Biochemist: How does the starting design, a 72-residue minibinder, sit on its target, a bacterial polyhydroxyalkanoic acid system protein?

Target: MAKLSIVVSHRLSQDEALKRIKTLLSEVKIQFADKISDLREEWNDNTGKFSFSAMGFAVSGILTVNPSAVELSGNLPFAVSFFKGKIESTIRERAETLLN

Starting binder: MSQMMKNYLNAVKEVAGRMKSPDDVRLFTIFAYIIGIIIGVPQGDSEEEIEEVIEELEEIEEEAIEKIEAAQ

Here is the predicted structure of the unmutated complex.
Amino acid sequence: MAKLSIVVSHRLSQDEALKRIKTLLSEVKIQFADKISDLREEWNDNTGKFSFSAMGFAVSGILTVNPSAVELSGNLPFAVSFFKGKIESTIRERAETLLN
Amino acid sequence: MSQMMKNYLNAVKEVAGRMKSPDDVRLFTIFAYIIGIIIGVPQGDSEEEIEEVIEELEEIEEEAIEKIEAAQ
Repeated sequence: MAKLSIVVSHRLSQDEALKRIKTLLSEVKIQFADKISDLREEWNDNTGKFSFSAMGFAVSGILTVNPSAVELSGNLPFAVSFFKGKIESTIRERAETLLN
Repeated sequence: MSQMMKNYLNAVKEVAGRMKSPDDVRLFTIFAYIIGIIIGVPQGDSEEEIEEVIEELEEIEEEAIEKIEAAQ
């Protein structure tokens, strides 16, 4: 598994950031339903655990909404580890725009 | 680029084109990047071919956001 770790600051309240992230993830589930399988999402307070499979490859992650930042850690299939850096930068750039 | 990837990109473009918020497009394309790479690597696509897919996804995102902003 290739490990992914991202921290992105946000200017929202903790509750607003959490609500927005949950709403957006719910919409992603609908839009990607045909491309992924075994999508699971579990929340415990401000920490969400998610996992899904695409083409038989498992992806998982933990997302924590802190008062001023969102922390994302995840596991990517080893087959895509070569692209880990590109994936991280893409997520960071979009998340910074989304949360600020 | 493989036919599967071309079909994937067309599907992503269709979905992004129906979105009403730039933020929704941005979040959607995060997952489109991850899924696109996961689909493409097992097909034996080269690093350059996967970079092309990433560039196409960036263009799809930009076009979708521009369309939303132009309509506002």

Structural biologist: The structures and binding effects here are a prediction model's presumably sensible guesses, not measurements. The binder's second helix lays Leu27, Ile30, Phe31, Ile35 and Ile37 against a hydrophobic surface that includes the target's Leu24, Val28, Phe32, Ile87 and Ile91. Its first helix runs past target Gln31 and Lys35, and its third past target Phe83, Lys86 and Arg94. Each round makes replacements in the incumbent, the best binder so far.

Biochemist: What does Phe28Val/Ile37Leu do?

Structural biologist: The modelled interface deteriorates, so the starting design stays. Binder Phe28 rests against target Gln31 and Phe32, and binder Ile37 against target Val80, Phe83 and Ile87. The variant cannot be placed reliably, and either the lost ring or the altered branching could be responsible.

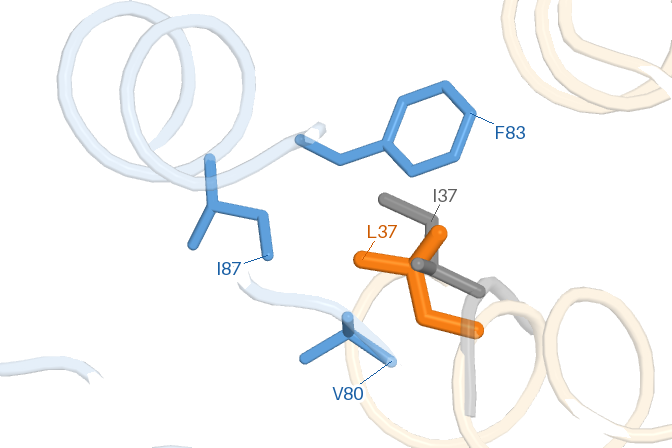
Ile37Leu is overlaid on the earlier design's pose, with the old side chain gray, the new one orange, and target Val80, Phe83 and Ile87 blue. The close-ups each come from a single predicted structure, whose polar contacts are dashed; the discussion ignores those that don't recur across predictions.

Biochemist: And Leu27Trp?

Structural biologist: It is predicted to bind more weakly. The leucine nestles against target Leu24 and Leu98. Tryptophan may be too bulky there, though the variant's position is too uncertain to tell.

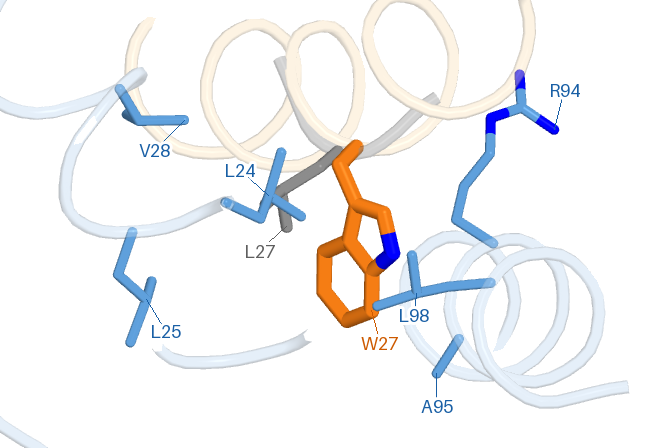
Leu27Trp is shown with target residues including Leu24, Val28 and Leu98.

Biochemist: How does Arg18Ser/Ile54Glu fare?

Structural biologist: Predicted binding is about the same, and the incumbent stands. Binder Arg18 only grazes target Gln31, so serine has little to lose. Binder Glu54 trades packing against target Lys86 for a salt bridge to it and a hydrogen bond to target Thr90. Meanwhile, binder Tyr33 loses its hydrogen bond to target Arg94, so gains and losses may cancel.

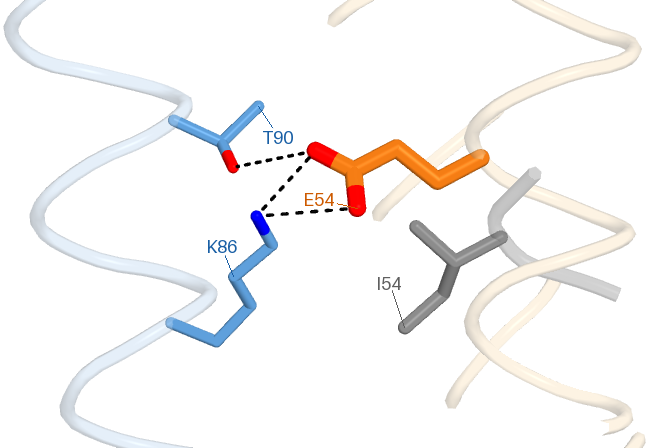
Ile54Glu appears beside target Lys86 and Thr90.

Biochemist: What about Tyr33Trp/Ile35Trp?

Structural biologist: The calculation disfavors the pair. Binder Tyr33 lies against target Thr90 and Arg94, while binder Ile35 meets target Phe32, Ile36 and Phe52. Two large indole rings might crowd the interface, but no dependable arrangement emerges to confirm that.

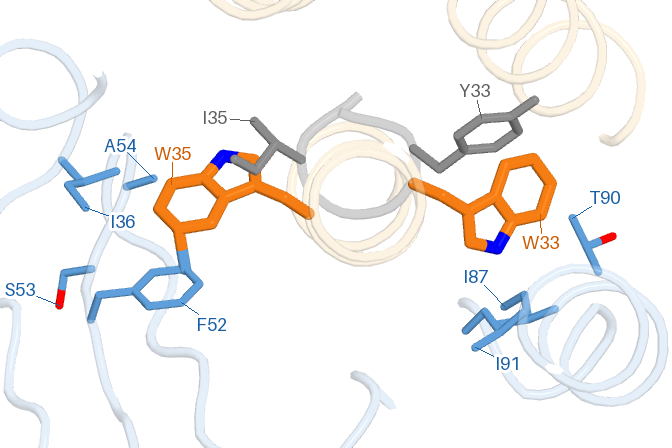
Tyr33Trp/Ile35Trp is drawn with target residues including Ile36, Phe52 and Thr90.

Biochemist: What happens with Val15Lys?

Structural biologist: The modelled interface improves, making this the incumbent. Valine simply touches target Gln31. Lysine keeps that contact, hydrogen-bonds to the same residue's backbone and forms a salt bridge with target Asp34. Its length and positive tip seem to suit this polar edge.

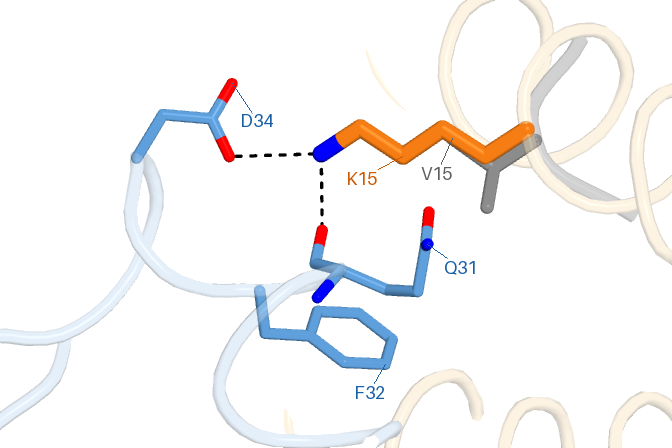
Val15Lys is shown with target Gln31, Phe32 and Asp34.

Biochemist: And Asp23Tyr/Tyr33Gln?

Structural biologist: That is predicted to destabilize the complex. Binder Tyr23 lies against target Leu12, Arg20 and Leu98, but gives up aspartate's salt bridge to that arginine. Binder Gln33 keeps tyrosine's contacts, hydrogen bond included. The lost charge pair is a plausible cause, though this round cannot separate the replacements.

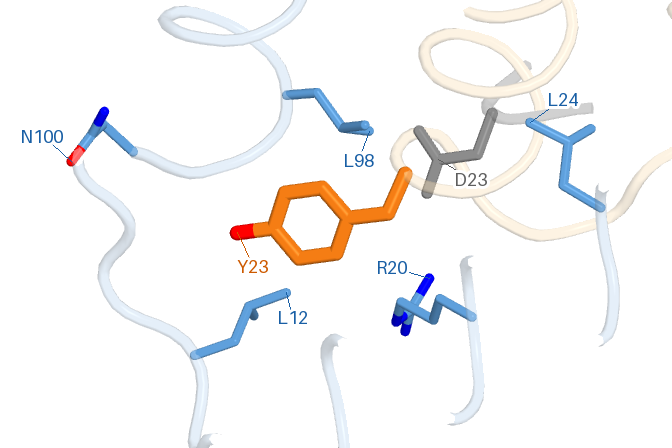
Asp23Tyr appears with target residues including Leu12, Arg20 and Leu98.

Biochemist: What comes of Leu27Lys/Ile35Thr?

Structural biologist: The modelled interaction gets much weaker, with no trustworthy placement of the binder. In the incumbent, Leu27 contacts target Leu24, Val28 and Leu98, and binder Ile35 contacts target Phe32. Burying a charge and a hydroxyl against these oily side chains is probably costly.

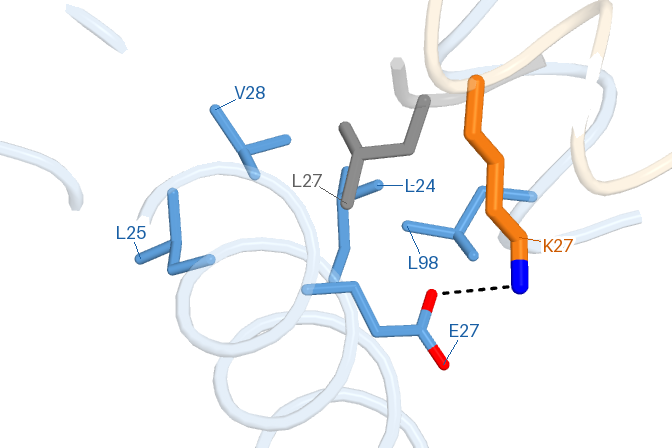
Leu27Lys is drawn with target residues including Leu24, Val28 and Leu98.

Biochemist: How about Asp23Glu?

Structural biologist: It is predicted to bind more weakly. Glutamate still touches target Leu98, but the salt bridge to target Arg20 disappears, and binder Arg26 loses contact with target Leu98. Since the charge is unchanged, the extra methylene presumably misplaces the carboxylate.

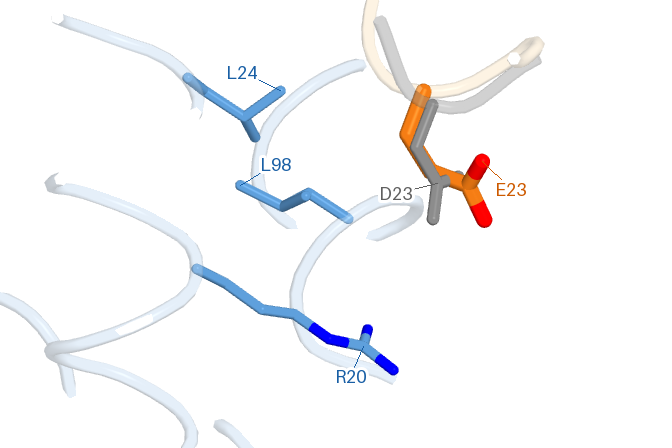
Asp23Glu is shown beside target Arg20, Leu24 and Leu98.

Biochemist: What does Ile39Val/Glu58Arg do?

Structural biologist: The modelled interface deteriorates. Binder Ile39 leans on target Met55, while binder Glu58 only brushes target Arg94. Valine might fall short of the methionine, and arginine might be repelled by its positive neighbor, but the variant's position is unresolved.

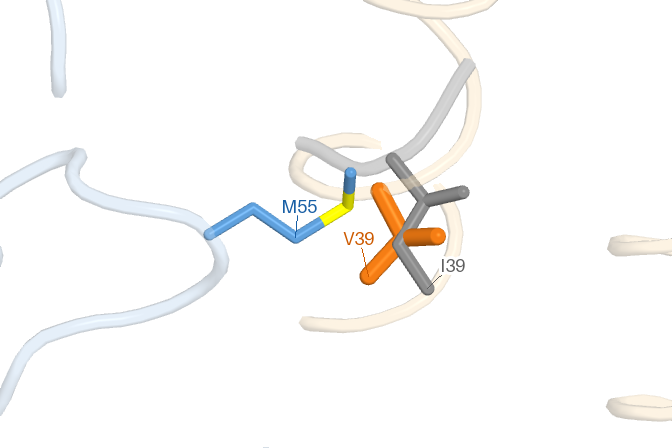
Ile39Val appears next to target Met55.

Biochemist: And Tyr33Ile?

Structural biologist: It is predicted to bind far more tightly, and joins Val15Lys in the incumbent. Isoleucine keeps the contact with target Thr90 but gives up both packing and hydrogen bonding with target Arg94, while binder Ile38 picks up target Met55. A compact hydrophobic side chain may let the helix settle better, though the contacts hardly explain so large a gain.

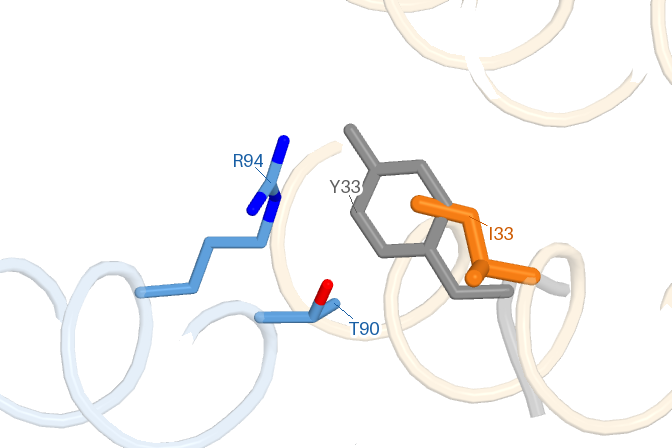
Tyr33Ile is drawn with target Thr90 and Arg94.

Biochemist: How does Ile54Gln fare?

Structural biologist: The calculation strongly disfavors it and finds no reliable way to seat the binder. The isoleucine rests against target Phe83 and Lys86. Glutamine probably sacrifices hydrophobic packing without the salt bridge that may have compensated for glutamate here, although that earlier variant differs elsewhere too.

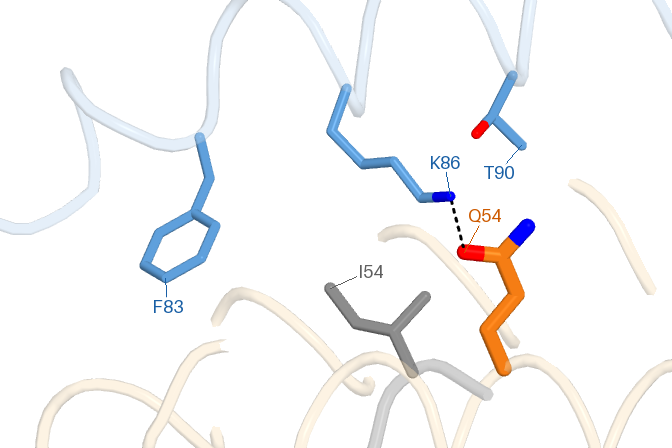
Ile54Gln is shown with target Phe83, Lys86 and Thr90.

Biochemist: What about Ile37Leu on its own?

Structural biologist: The modelled interaction gets weaker. Leucine meets the same target residues, Val80, Phe83 and Ile87, but contacts shift elsewhere. For instance, binder Ile33 loses target Thr90, while binder Ile38 gains target Pro77. The different branching may nudge the helix, but no single contact accounts for the result.

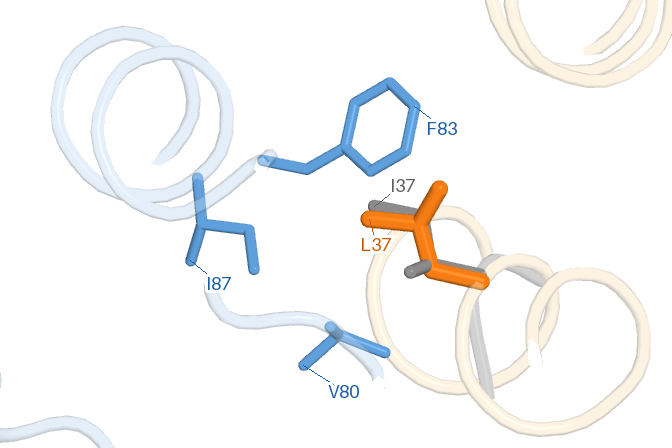
Ile37Leu appears among target Val80, Phe83 and Ile87.

Biochemist: What happens with Tyr8Phe/Lys15Met?

Structural biologist: The modelled interface deteriorates sharply. Binder residue 8, now without its hydroxyl, switches from target Lys35 to target Phe32. Binder Met15 touches target Gln31, but lacks lysine's hydrogen bond to that backbone and its salt bridge to target Asp34. That fits the earlier benefit of lysine, though both replacements may contribute.

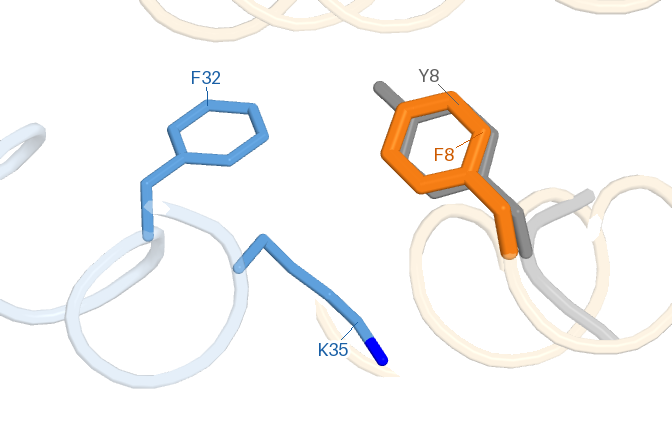
Tyr8Phe is drawn beside target Phe32 and Lys35.

Biochemist: And Ala11Asp/Ala32Gly?

Structural biologist: The pair is predicted to stabilize the complex, and both enter the incumbent. Binder Ala11 has no lasting target contact, whereas aspartate forms a salt bridge with target Lys35, despite lying near the negative target Asp34. Binder Gly32 largely gives up alanine's contact with target Phe32. The new bridge may outweigh these costs, but neither replacement can be credited alone.

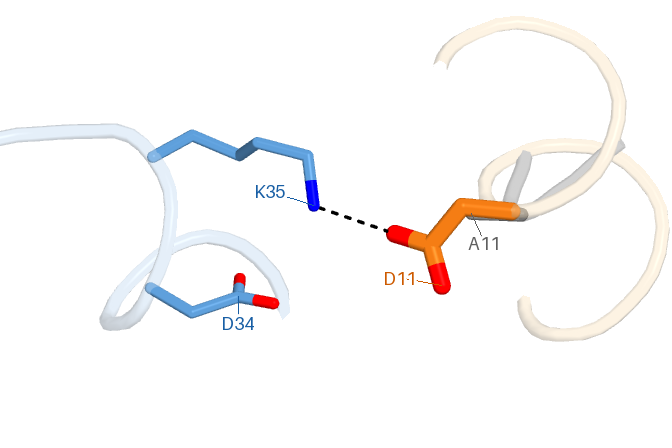
Ala11Asp is shown with target Asp34 and Lys35.

Biochemist: What does Arg26Lys do?

Structural biologist: Predicted binding is essentially unchanged, so the incumbent keeps arginine. Lysine loses contact with target Arg94 but still lies along target Thr97 and Leu98, suggesting that either long, positive side chain serves.

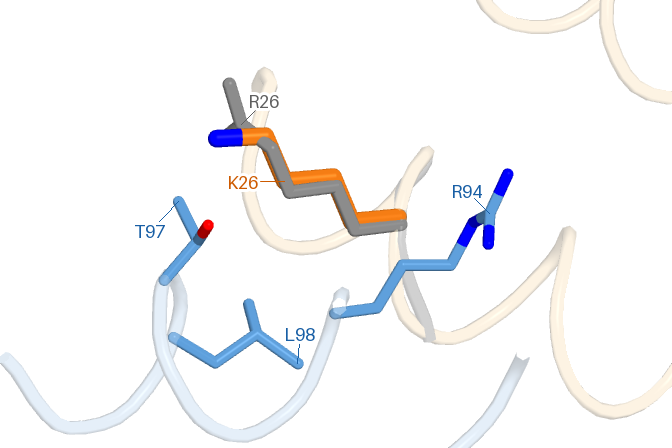
Arg26Lys appears with target Arg94, Thr97 and Leu98.

Biochemist: And Arg26Asp?

Structural biologist: It is predicted to bind far more weakly. Aspartate still touches target Arg94 and Leu98 but no longer reaches target Thr97, and it forms no salt bridge with the arginine. A short side chain probably offers less packing and holds its charge too near the hydrophobic surface.

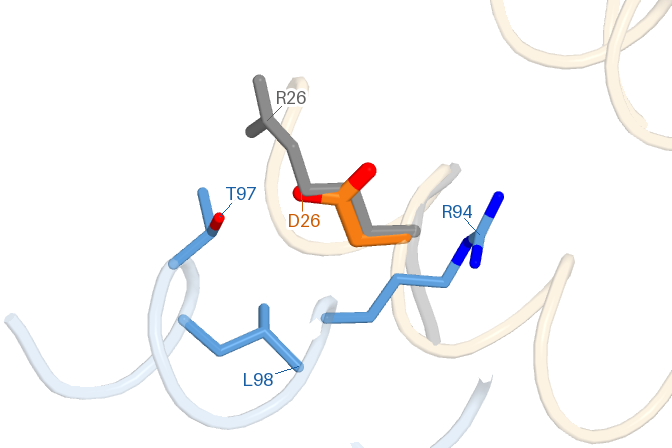
Arg26Asp is drawn with target Arg94, Thr97 and Leu98.

Biochemist: How about Pro42Ala?

Structural biologist: The calculation favors it, and it becomes the incumbent. Alanine keeps proline's contacts with target Met55 and Phe57, while neighboring binder Val41 gains target Val80. Unlike proline, alanine can donate a backbone hydrogen bond, which may help this end of the helix fit.

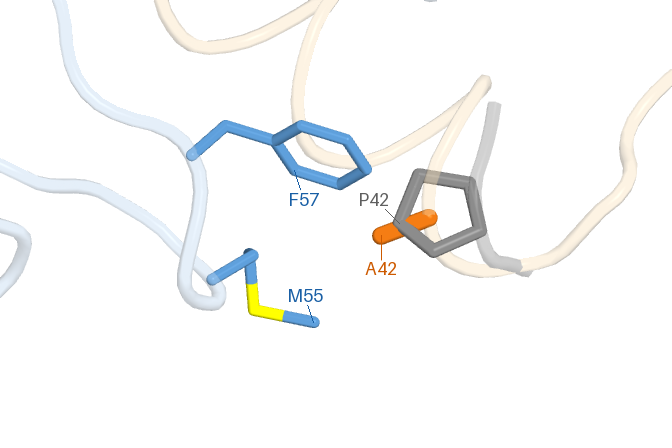
Pro42Ala is shown beside target Met55 and Phe57.

Biochemist: Which design is best overall?

Structural biologist: The one carrying Ala11Asp/Val15Lys/Ala32Gly/Tyr33Ile/Pro42Ala, which is predicted to bind far more tightly than the starting design.

Its sequence is: MSQMMKNYLNDVKEKAGRMKSPDDVRLFTIFGIIIGIIIGVAQGDSEEEIEEVIEELEEIEEEAIEKIEAAQ

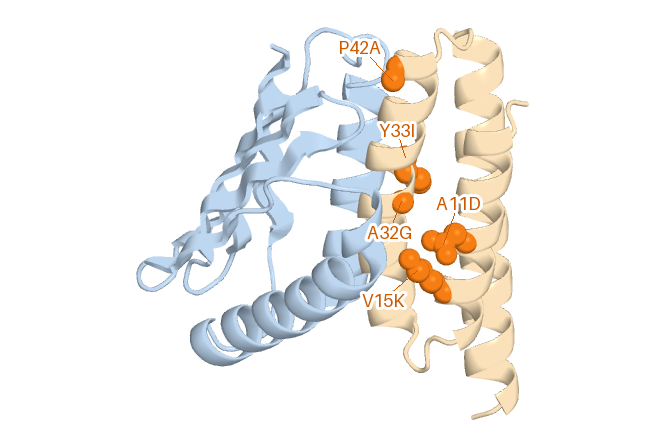
The whole final complex shows the target in pale blue and the binder in pale orange, with side chains that differ from the start as orange spheres.

Biochemist: So what does this target want from a binder?

Structural biologist: The predictions favor a closely fitting hydrophobic helix, with binder Leu27, Phe28, Ile30, Phe31, Ile35 and Ile37 at its center and Ile54 alongside on the third helix. They prefer isoleucine to tyrosine at binder position 33, isoleucine to leucine at 37, and alanine to proline at 42.

Around the rim, they favor well-placed charges on the binder: Lys15 facing target Asp34, arginine or lysine at 26, and Asp11 facing target Lys35, which is supported only together with binder Gly32. Aspartate is preferred to glutamate at binder position 23, although its bridge to target Arg20 is absent from the final model.

They argue against putting tryptophan at binder position 27, aspartate at 26 or glutamine at 54. Less directly, the paired replacements warn against adding bulk or polarity to the hydrophobic center, or removing the charge at 15.